Designing a minibinder against a Weeksellaceae outer membrane beta-barrel protein

The surface this binder covers runs across the target's beta strands, from a lysine-rich polar patch to a hydrophobic stretch of phenylalanine, valine and isoleucine beside the N-terminal helix. The target is an outer membrane protein beta-barrel domain-containing protein from Weeksellaceae. The binder has 66 residues, arranged as a long N-terminal loop followed by three helices.

Target sequence: MKKLFFIAAAMLGVVSLSAQEKTTSSQFGIKSSVNMSSFNGKDIKDNDYKVGFSAGIYGHFPLTDQFAVQPEVNFTRMGGKYKDEVTEVGNATVKYKNKTTLDYIQVPVMFKYYPAASRFNVEAGPQFGFNMYASNKQQTSTYANNMVYTTEKKVDVKDDVKNFDFGVNFGLGYNVTDNINVGARYYMGLTKITENTDNGTQVGPDVKNHSFSFGVGYSF

Starting binder sequence: EEIRDYPYPIANDKKADADFDRDPPFGESGRYFREFLDEILDLLEEMLEENGQMTPGNRRFLERRR

Co-folded model of the target and the binder:
Amino acid sequence: MKKLFFIAAAMLGVVSLSAQEKTTSSQFGIKSSVNMSSFNGKDIKDNDYKVGFSAGIYGHFPLTDQFAVQPEVNFTRMGGKYKDEVTEVGNATVKYKNKTTLDYIQVPVMFKYYPAASRFNVEAGPQFGFNMYASNKQQTSTYANNMVYTTEKKVDVKDDVKNFDFGVNFGLGYNVTDNINVGARYYMGLTKITENTDNGTQVGPDVKNHSFSFGVGYSF
Amino acid sequence: EEIRDYPYPIANDKKADADFDRDPPFGESGRYFREFLDEILDLLEEMLEENGQMTPGNRRFLERRR
């Protein structure tokens, strides 16, 4: 609940600034997007992107004809896949698969620039994220004697993942109409995903989130 | 934790990939997000009304969620 208070205070600040600037075209909206996410870090093996999605609301507060601030509150499912591992044991083939799924409530605060007050914008801004769910799924498939033997294990790893995520977004947007917009965004996570241990030694990989997203918004 | 240990014909080998690719349900994450949104929107509505900052479009959006 204290995290909710900080988010509310940030949105209060943005609304107060908008009131001082006389924002006559301020709008609320909804947005949804698809994303492709993975993990970055020094100890990264070959990783694949995990397909996810995001949905939420935003406020759009013009500051001038060319600049606006847009706070958002989004639910985002993201994570990462590890590259499949294939091993031969006797006359059998064993395939290992591994992925992590992370659910966040995300609060980006985007600063948008509209060159020549056009329909096009570039944007950048900080993003605060709060982890709601984390799971790791591992699958072992054995191919032998014209049969497949599969074992899966899904583990809740919420306690192994930091509650707080921080990073920056960079993106592009286009107002298709006065009410419909589209955009593409890159999120660069700046904080480690994994919890540290009490022994002072880093446990698990030193990795950070990153994602590409493509979405559509509707302003009222 | 879920463990599935079942054999099936190799002609159905795509079943393992499909089972792996399936994500967990939204469950409590979705409910928690909705509750969080409702709290934020209630607070924003109160502030906008008290400060005289409510626009017709914003009012329509905020009222539709009720």
């Amino acid at each position: 609940m204290k995290k909710l208070f900080f988010i509310a205070a940030a949105m209060l600040g943005v609304v107060s600034l908008s009131a001082q600037e006389k924002t006559t075209s301020s709008q609320f909206g909804i947005k949804s997007s698809v994303n492709m996410s993975s993990f970055n870090g020094k100890d990264i093996k070959d990783n694949d992107y995990k397909v996810g999605f995001s949905a939420g609301i935003y406020g759009h507060f013009p500051l001038t004809d060319q600049f606006a601030v847009q706070p958002e509150v989004n639910f985002t499912r993201m994570g990462g896949k590890y590259k499949d591992e294939v091993t031969e044991v006797g006359n059998a083939t064993v395939k290992y698969k591994n992925k992590t799924t992370l659910d966040y409530i995300q609060v980006p605060v985007m600063f948008k620039y509209y060159p020549a007050a056009s329909r096009f914008n570039v944007e950048a801004g900080p993003q605060f994220g709060f982890n709601m769910y984390a799971s790791n799924k591992q699958q072992t498939s054995t191919y032998a004697n014209n049969m497949v033997y599969t074992t899966e294990k899904k583990v809740d790893v919420k306690d192994d993942v930091k509650n707080f995520d921080f990073g920056v977004n960079f993106g592009l947007g286009y107002n298709v109409t006065d009410n419909i917009n589209v955009g593409a965004r890159y999120y660069m996570g700046l904080t480690k995903i994994t919890e540290n241990t009490d022994n002072g030694t880093q446990v698990g990989p030193d990795v950070k989130n990153h994602s590409f997203s493509f979405g559509v918004g509707y302003s009222f | 934790e879920e463990i599935r240990d079942y054999p099936y014909p190799i002609a159905n080998d795509k079943k393992a990939d499909a089972d792996f690719d399936r994500d967990p349900p939204f469950g409590e994450s979705g409910r928690y997000f909705r509750e969080f949104l409702d709290e934020i929107l209630d607070l924003l509505e109160e502030m906008l009304e008290e400060n005289g900052q409510m626009t017709p479009g914003n009012r329509r959006f905020l009222e539709r969620r009720r």

All structures and binding effects here are predicted rather than measured. Each round makes a substitution in the parent sequence, meaning the best design so far, and is compared with it. The parent changes only where stated. Residues belong to the binder unless marked as the target's.

1. What does Ile3Lys do in the N-terminal loop? Predicted affinity stays about level. Ile3 only grazes target Thr151 and Glu152. Lys3 forms a backbone hydrogen bond with target Glu152, but Arg4 loses one with target Thr151, so the two changes may cancel.

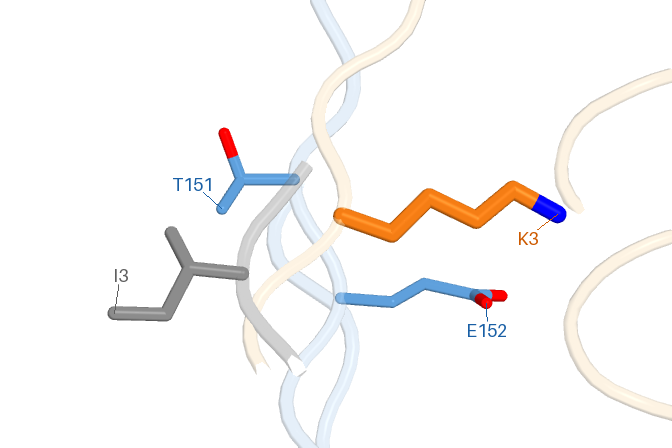
Ile3Lys is shown with the old side chain in gray, the new one in orange, and target Thr151 and Glu152 in blue. Only one of the repeated predictions is pictured each time, with dashes for its possible hydrogen bonds; a bond that most other predictions lack is treated as absent in the text.

2. How does Phe26Val fare in the loop before helix 2? Predicted affinity increases, and the variant becomes the parent sequence. Phe26 lies against target Phe53, Phe75 and Arg77, whereas valine keeps only Phe75. Elsewhere, Ser29 reaches target Met132, and Glu2 and Asp5 gain hydrogen bonds as Arg4 loses one. A smaller hydrophobic side chain may let the binder settle more comfortably.

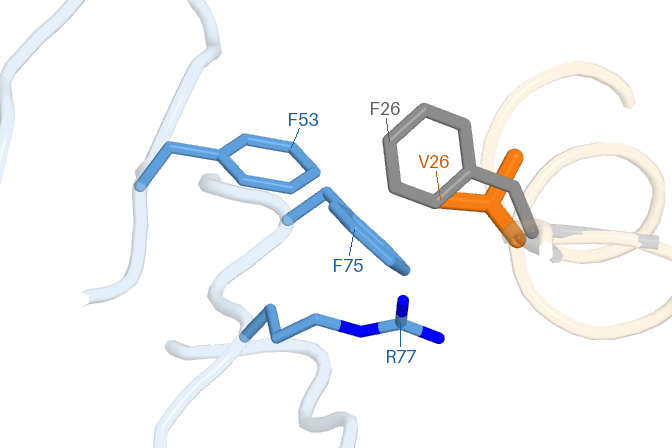
Phe26Val is shown with target Phe53, Phe75 and Arg77.

3. What follows from Tyr6Thr in the N-terminal loop? The variant is predicted to bind about as well as its parent. Tyr6 rests on target Thr150 and shares a backbone hydrogen bond with it, while threonine hardly reaches it. That contact appears dispensable.

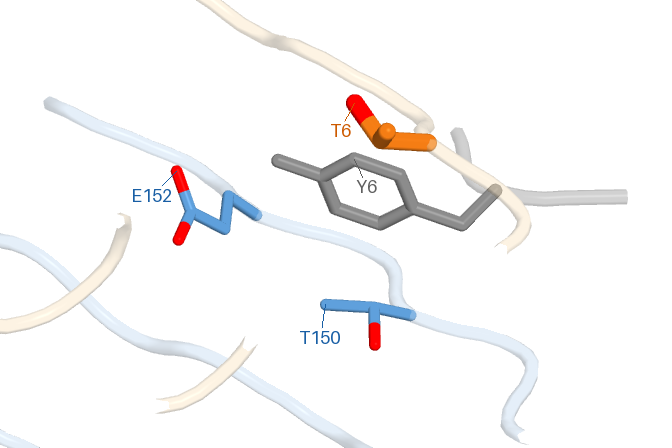
Tyr6Thr is shown with target Thr150 and Glu152.

4. What happens with Arg64Thr in helix 3? Predicted affinity falls. Arg64 lies against target Phe220, and its long side chain may cover the ring in a way threonine cannot. The variant has no reliably modelled placement, so this explanation is tentative.

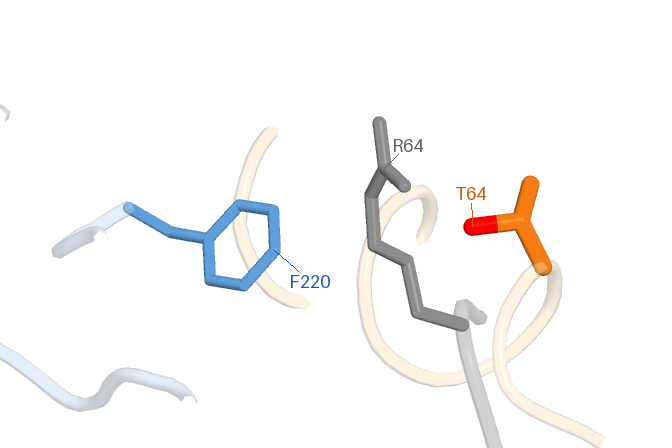
Arg64Thr is shown with target Phe220, with the variant laid onto the parent's pose.

5. How does Asp23Leu, in the loop after helix 1, compare? It is predicted to bind far worse. Asp23 forms salt bridges with target Lys50 and Lys99, while the leucine variant cannot be placed with confidence. Putting a hydrocarbon where a carboxylate meets two positive charges probably removes an important anchor.

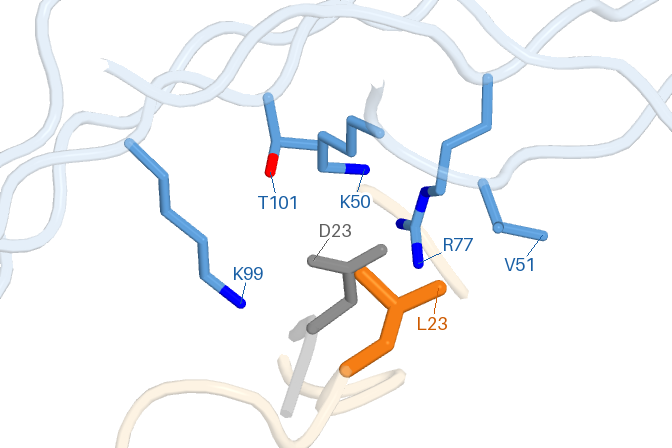
Asp23Leu is shown with target Lys50, Val51, Arg77, Lys99 and Thr101.

6. What is the effect of Asp5Asn in the N-terminal loop? Predicted affinity decreases. Both residues hydrogen-bond to target Thr151, so the local contacts do not explain the drop. Farther away, Phe20 loses its backbone hydrogen bond to target Glu152, and Tyr32 replaces Ser29 as the partner of target Asp103.

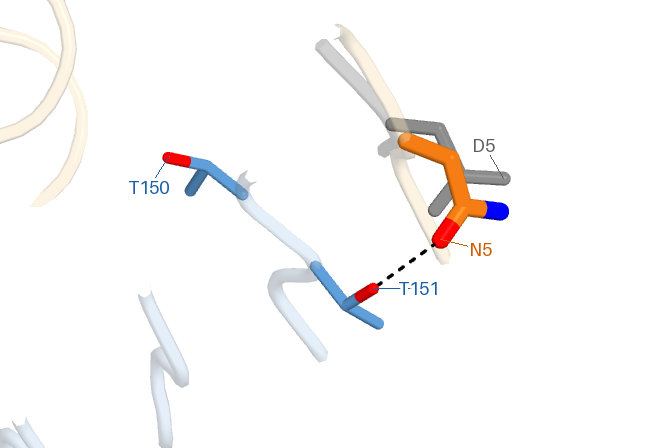
Asp5Asn is shown with target Thr150 and Thr151.

7. What does Met47Tyr do in helix 2? Predicted affinity rises, and the substitution is carried forward. Methionine contacts target Leu17, while tyrosine sits against Ser16 in the target's N-terminal helix. A broad ring tipped with a hydroxyl may suit this mix of nonpolar and polar surface.

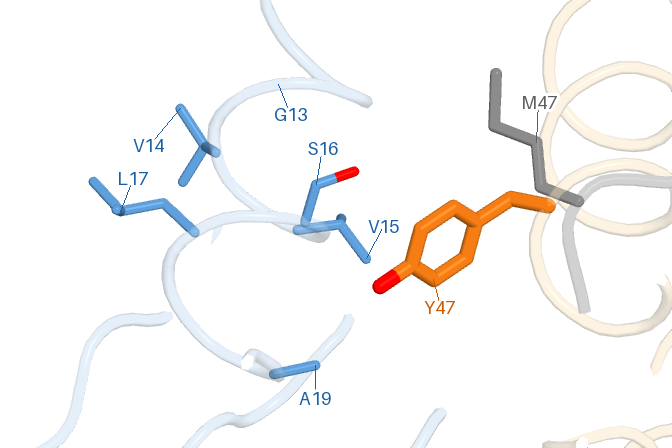
Met47Tyr is shown with target residues including Val15, Ser16 and Leu17.

8. How does Phe61His fare in helix 3? It is predicted to bind worse. Phe61 nestles among target Phe28, Gly29, Ile57 and Phe220, but histidine holds no lasting contact. Its smaller, more polar ring is probably a poor match for this hydrophobic patch.

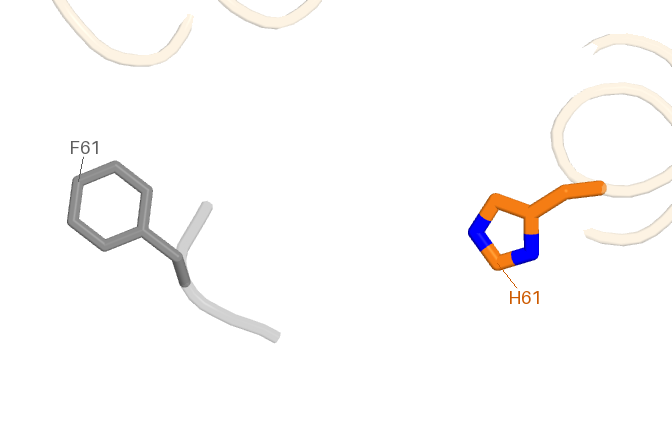
Phe61His is shown with the old binder laid onto the new pose and no target residue near enough to draw.

9. What comes of Ser29Ala, early in helix 2? Predicted affinity is essentially unchanged. Alanine gives up serine's hydrogen bond to target Asp103, keeps the contact with target Met132 and adds one with target Phe75. Either the bond contributes little or the new contacts offset its loss.

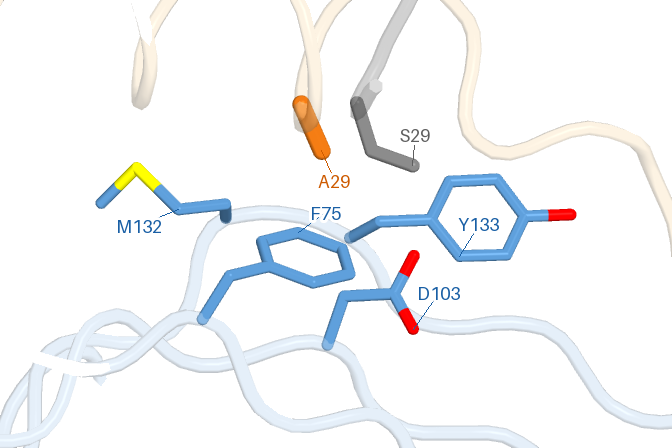
Ser29Ala is shown with target Phe75, Asp103, Met132 and Tyr133.

10. What does Glu2Lys do near the N-terminus? The variant scores below the parent sequence in predicted binding. Glu2 shares a backbone hydrogen bond with target Lys154, whereas lysine merely brushes target Glu152 and Lys153. Arg4 and Tyr6 lose backbone bonds too, suggesting that repulsion from the target's lysines loosens the pairing along this strand.

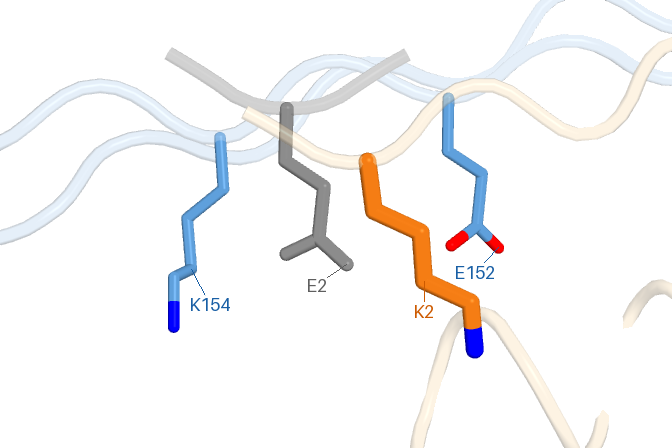
Glu2Lys is shown with target Glu152 and Lys154.

11. How does Val26Arg compare in the loop before helix 2? Predicted affinity decreases. Valine rests on target Phe75, while arginine finds no stable partner. A long, charged side chain seems ill suited to an aromatic surface that also borders target Arg77.

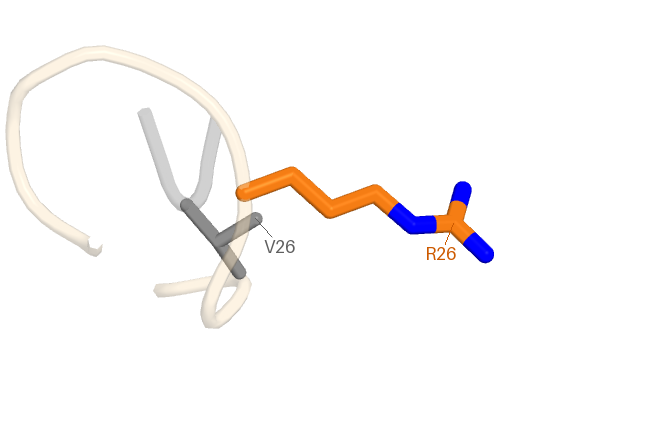
Val26Arg is shown with the old binder laid onto the new pose and no target residue near enough to draw.

12. What happens with Ser29Tyr in helix 2? Predicted affinity falls. Tyrosine keeps the contact with target Met132 but loses the hydrogen bond to target Asp103. Alanine loses that bond without penalty, so bulk is the likelier cause. Consistent with a shifted helix, Phe36 moves from target Leu4 and Val73 to Ile57.

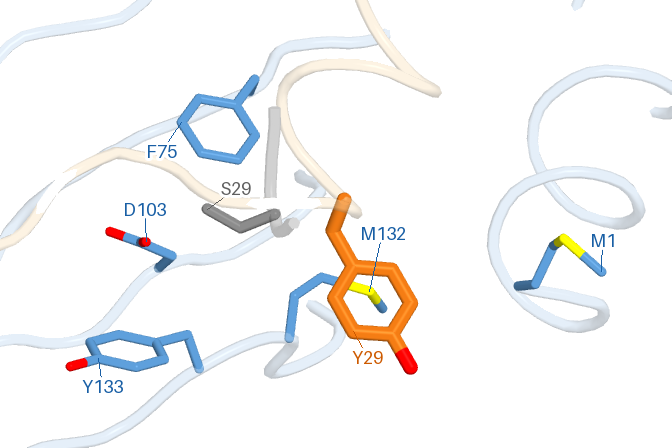
Ser29Tyr is shown with target Met1, Phe75, Asp103, Met132 and Tyr133.

13. What is the effect of Phe61Trp in helix 3? Predicted affinity falls sharply. Phenylalanine fits among target Phe28, Gly29, Ile57 and Phe220, but no dependable arrangement emerges with tryptophan. The larger ring may not fit. Together with the histidine round, this suggests that both size and polarity matter here.

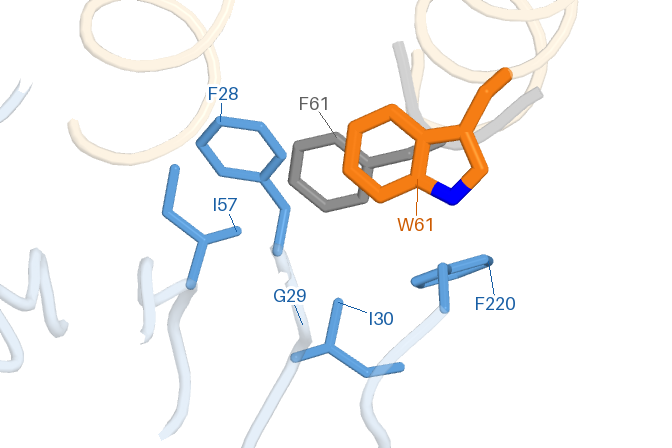
Phe61Trp is shown with target Phe28, Gly29, Ile30, Ile57 and Phe220, with the variant laid onto the parent's pose.

14. How does Phe20Trp fare in helix 1? It is predicted to bind worse. Both rings lie across target Lys97 to Lys99 and Lys137 to Gln139. With tryptophan, however, the backbone loses its hydrogen bonds to target Lys137 and Glu152, and Asp21 loses one to target Lys99. The extra bulk probably displaces the main chain.

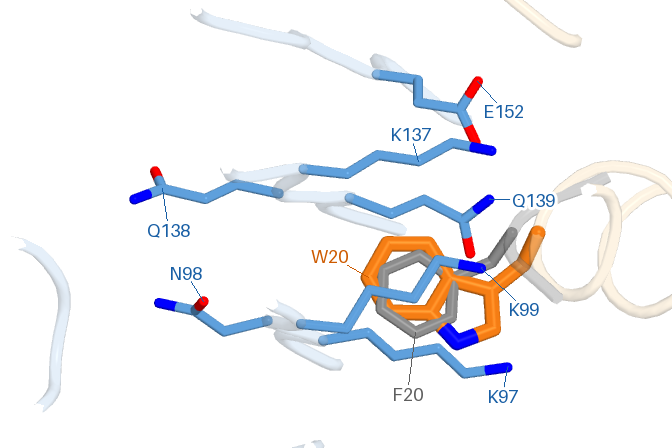
Phe20Trp is shown with target residues including Lys97, Lys99, Lys137, Gln139 and Glu152.

15. What follows from Ala16Val in helix 1? Predicted affinity holds steady. Both residues touch target Thr150 and hydrogen-bond through the backbone to target Gln139. There seems to be room for valine but no benefit from it.

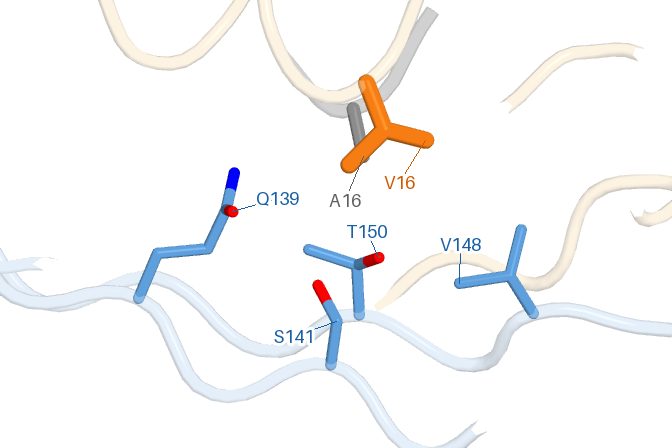
Ala16Val is shown with target Gln139, Ser141, Val148 and Thr150.

16. What does Gln53Arg do in the loop before helix 3? Predicted binding is much the same. Glutamine skims target Ala19, while arginine hydrogen-bonds to the backbone of target Ser26. Contacts are both gained and lost along helix 2, with no evident net advantage.

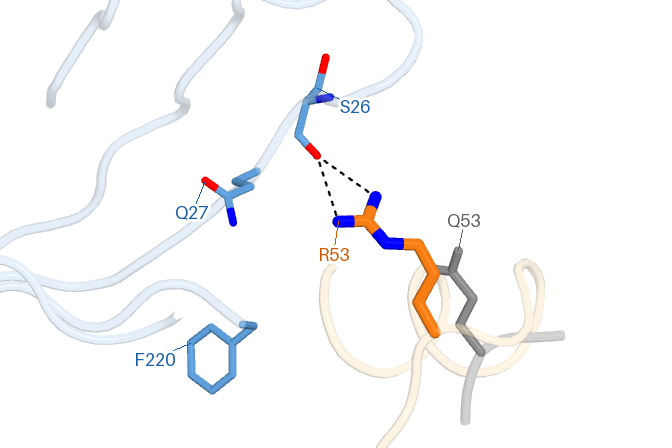
Gln53Arg is shown with target Ser26, Gln27 and Phe220, with the old binder laid onto the new pose.

17. How does Asp5Ser compare in the N-terminal loop? It scores about level with the parent sequence. Serine loses aspartate's hydrogen bond to target Thr151 and makes only glancing contact there. Neither that bond nor the charge seems essential, so charge loss alone is unlikely to explain the asparagine result.

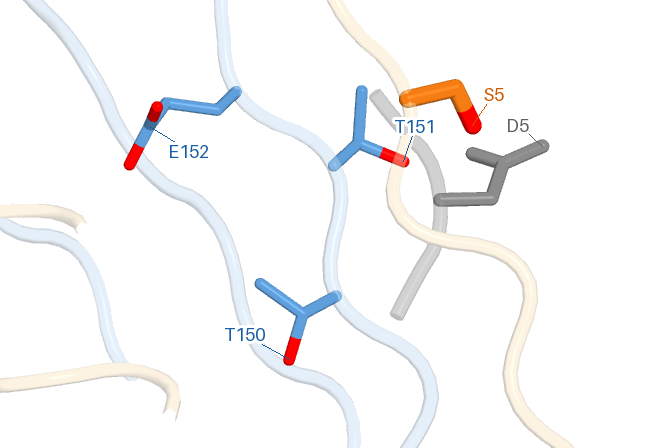
Asp5Ser is shown with target Thr150, Thr151 and Glu152.

18. What happens with Arg65Ala in helix 3? Predicted affinity increases greatly, and the substitution is kept. Arg65 has no consistent partner, and alanine only lightly meets target Ile30 and Ile57. Elsewhere, Val26 gains contact with target Phe53, and Arg60 hydrogen-bonds to the backbone of target Phe220. Removing a bulky charge beside hydrophobic surface may help the helix seat, though the contacts do not fully explain so large a gain.

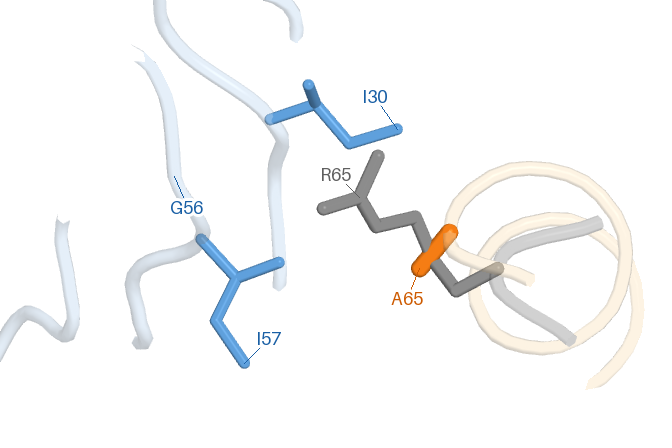
Arg65Ala is shown with target Ile30, Gly56 and Ile57.

The best design overall is Phe26Val + Met47Tyr + Arg65Ala. It is predicted to bind far better than the starting binder, and its interface is modelled with confidence.

Final binder sequence: EEIRDYPYPIANDKKADADFDRDPPVGESGRYFREFLDEILDLLEEYLEENGQMTPGNRRFLERAR

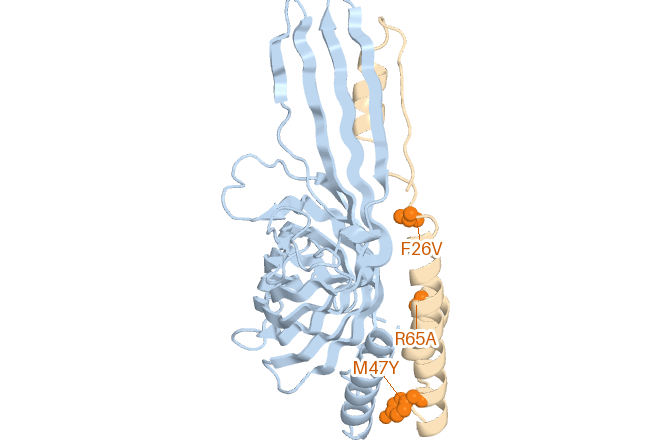
The whole final complex is shown with the target in pale blue, the binder in pale orange, and side chains that differ from the start as orange spheres.

What does this target want from a binder? On the polar patch, the predictions favor aspartate at position 23, paired with target Lys50 and Lys99, and phenylalanine at 20, where the ring packs while the backbone keeps its hydrogen bonds. They also prefer glutamate to lysine at 2, near target Lys154.

On the hydrophobic stretch, they favor a compact nonpolar residue such as valine at 26, phenylalanine at 61 and alanine at 65. Arginine is preferred to threonine at 64, a small residue suits 29, and tyrosine at 47 meets the target's helix. Phe33, Phe36, Leu37 and Leu44 line the modelled contact face of helix 2, although no round tests them. Positions 3, 6, 16 and 53 tolerate the substitutions tried without gain.

The predictions argue against replacing the acid at 23 with a hydrophobe, putting oversized rings at 20, 29 or 61, and presenting arginine at 26 or 65, or histidine at 61, to the target's hydrophobic surface.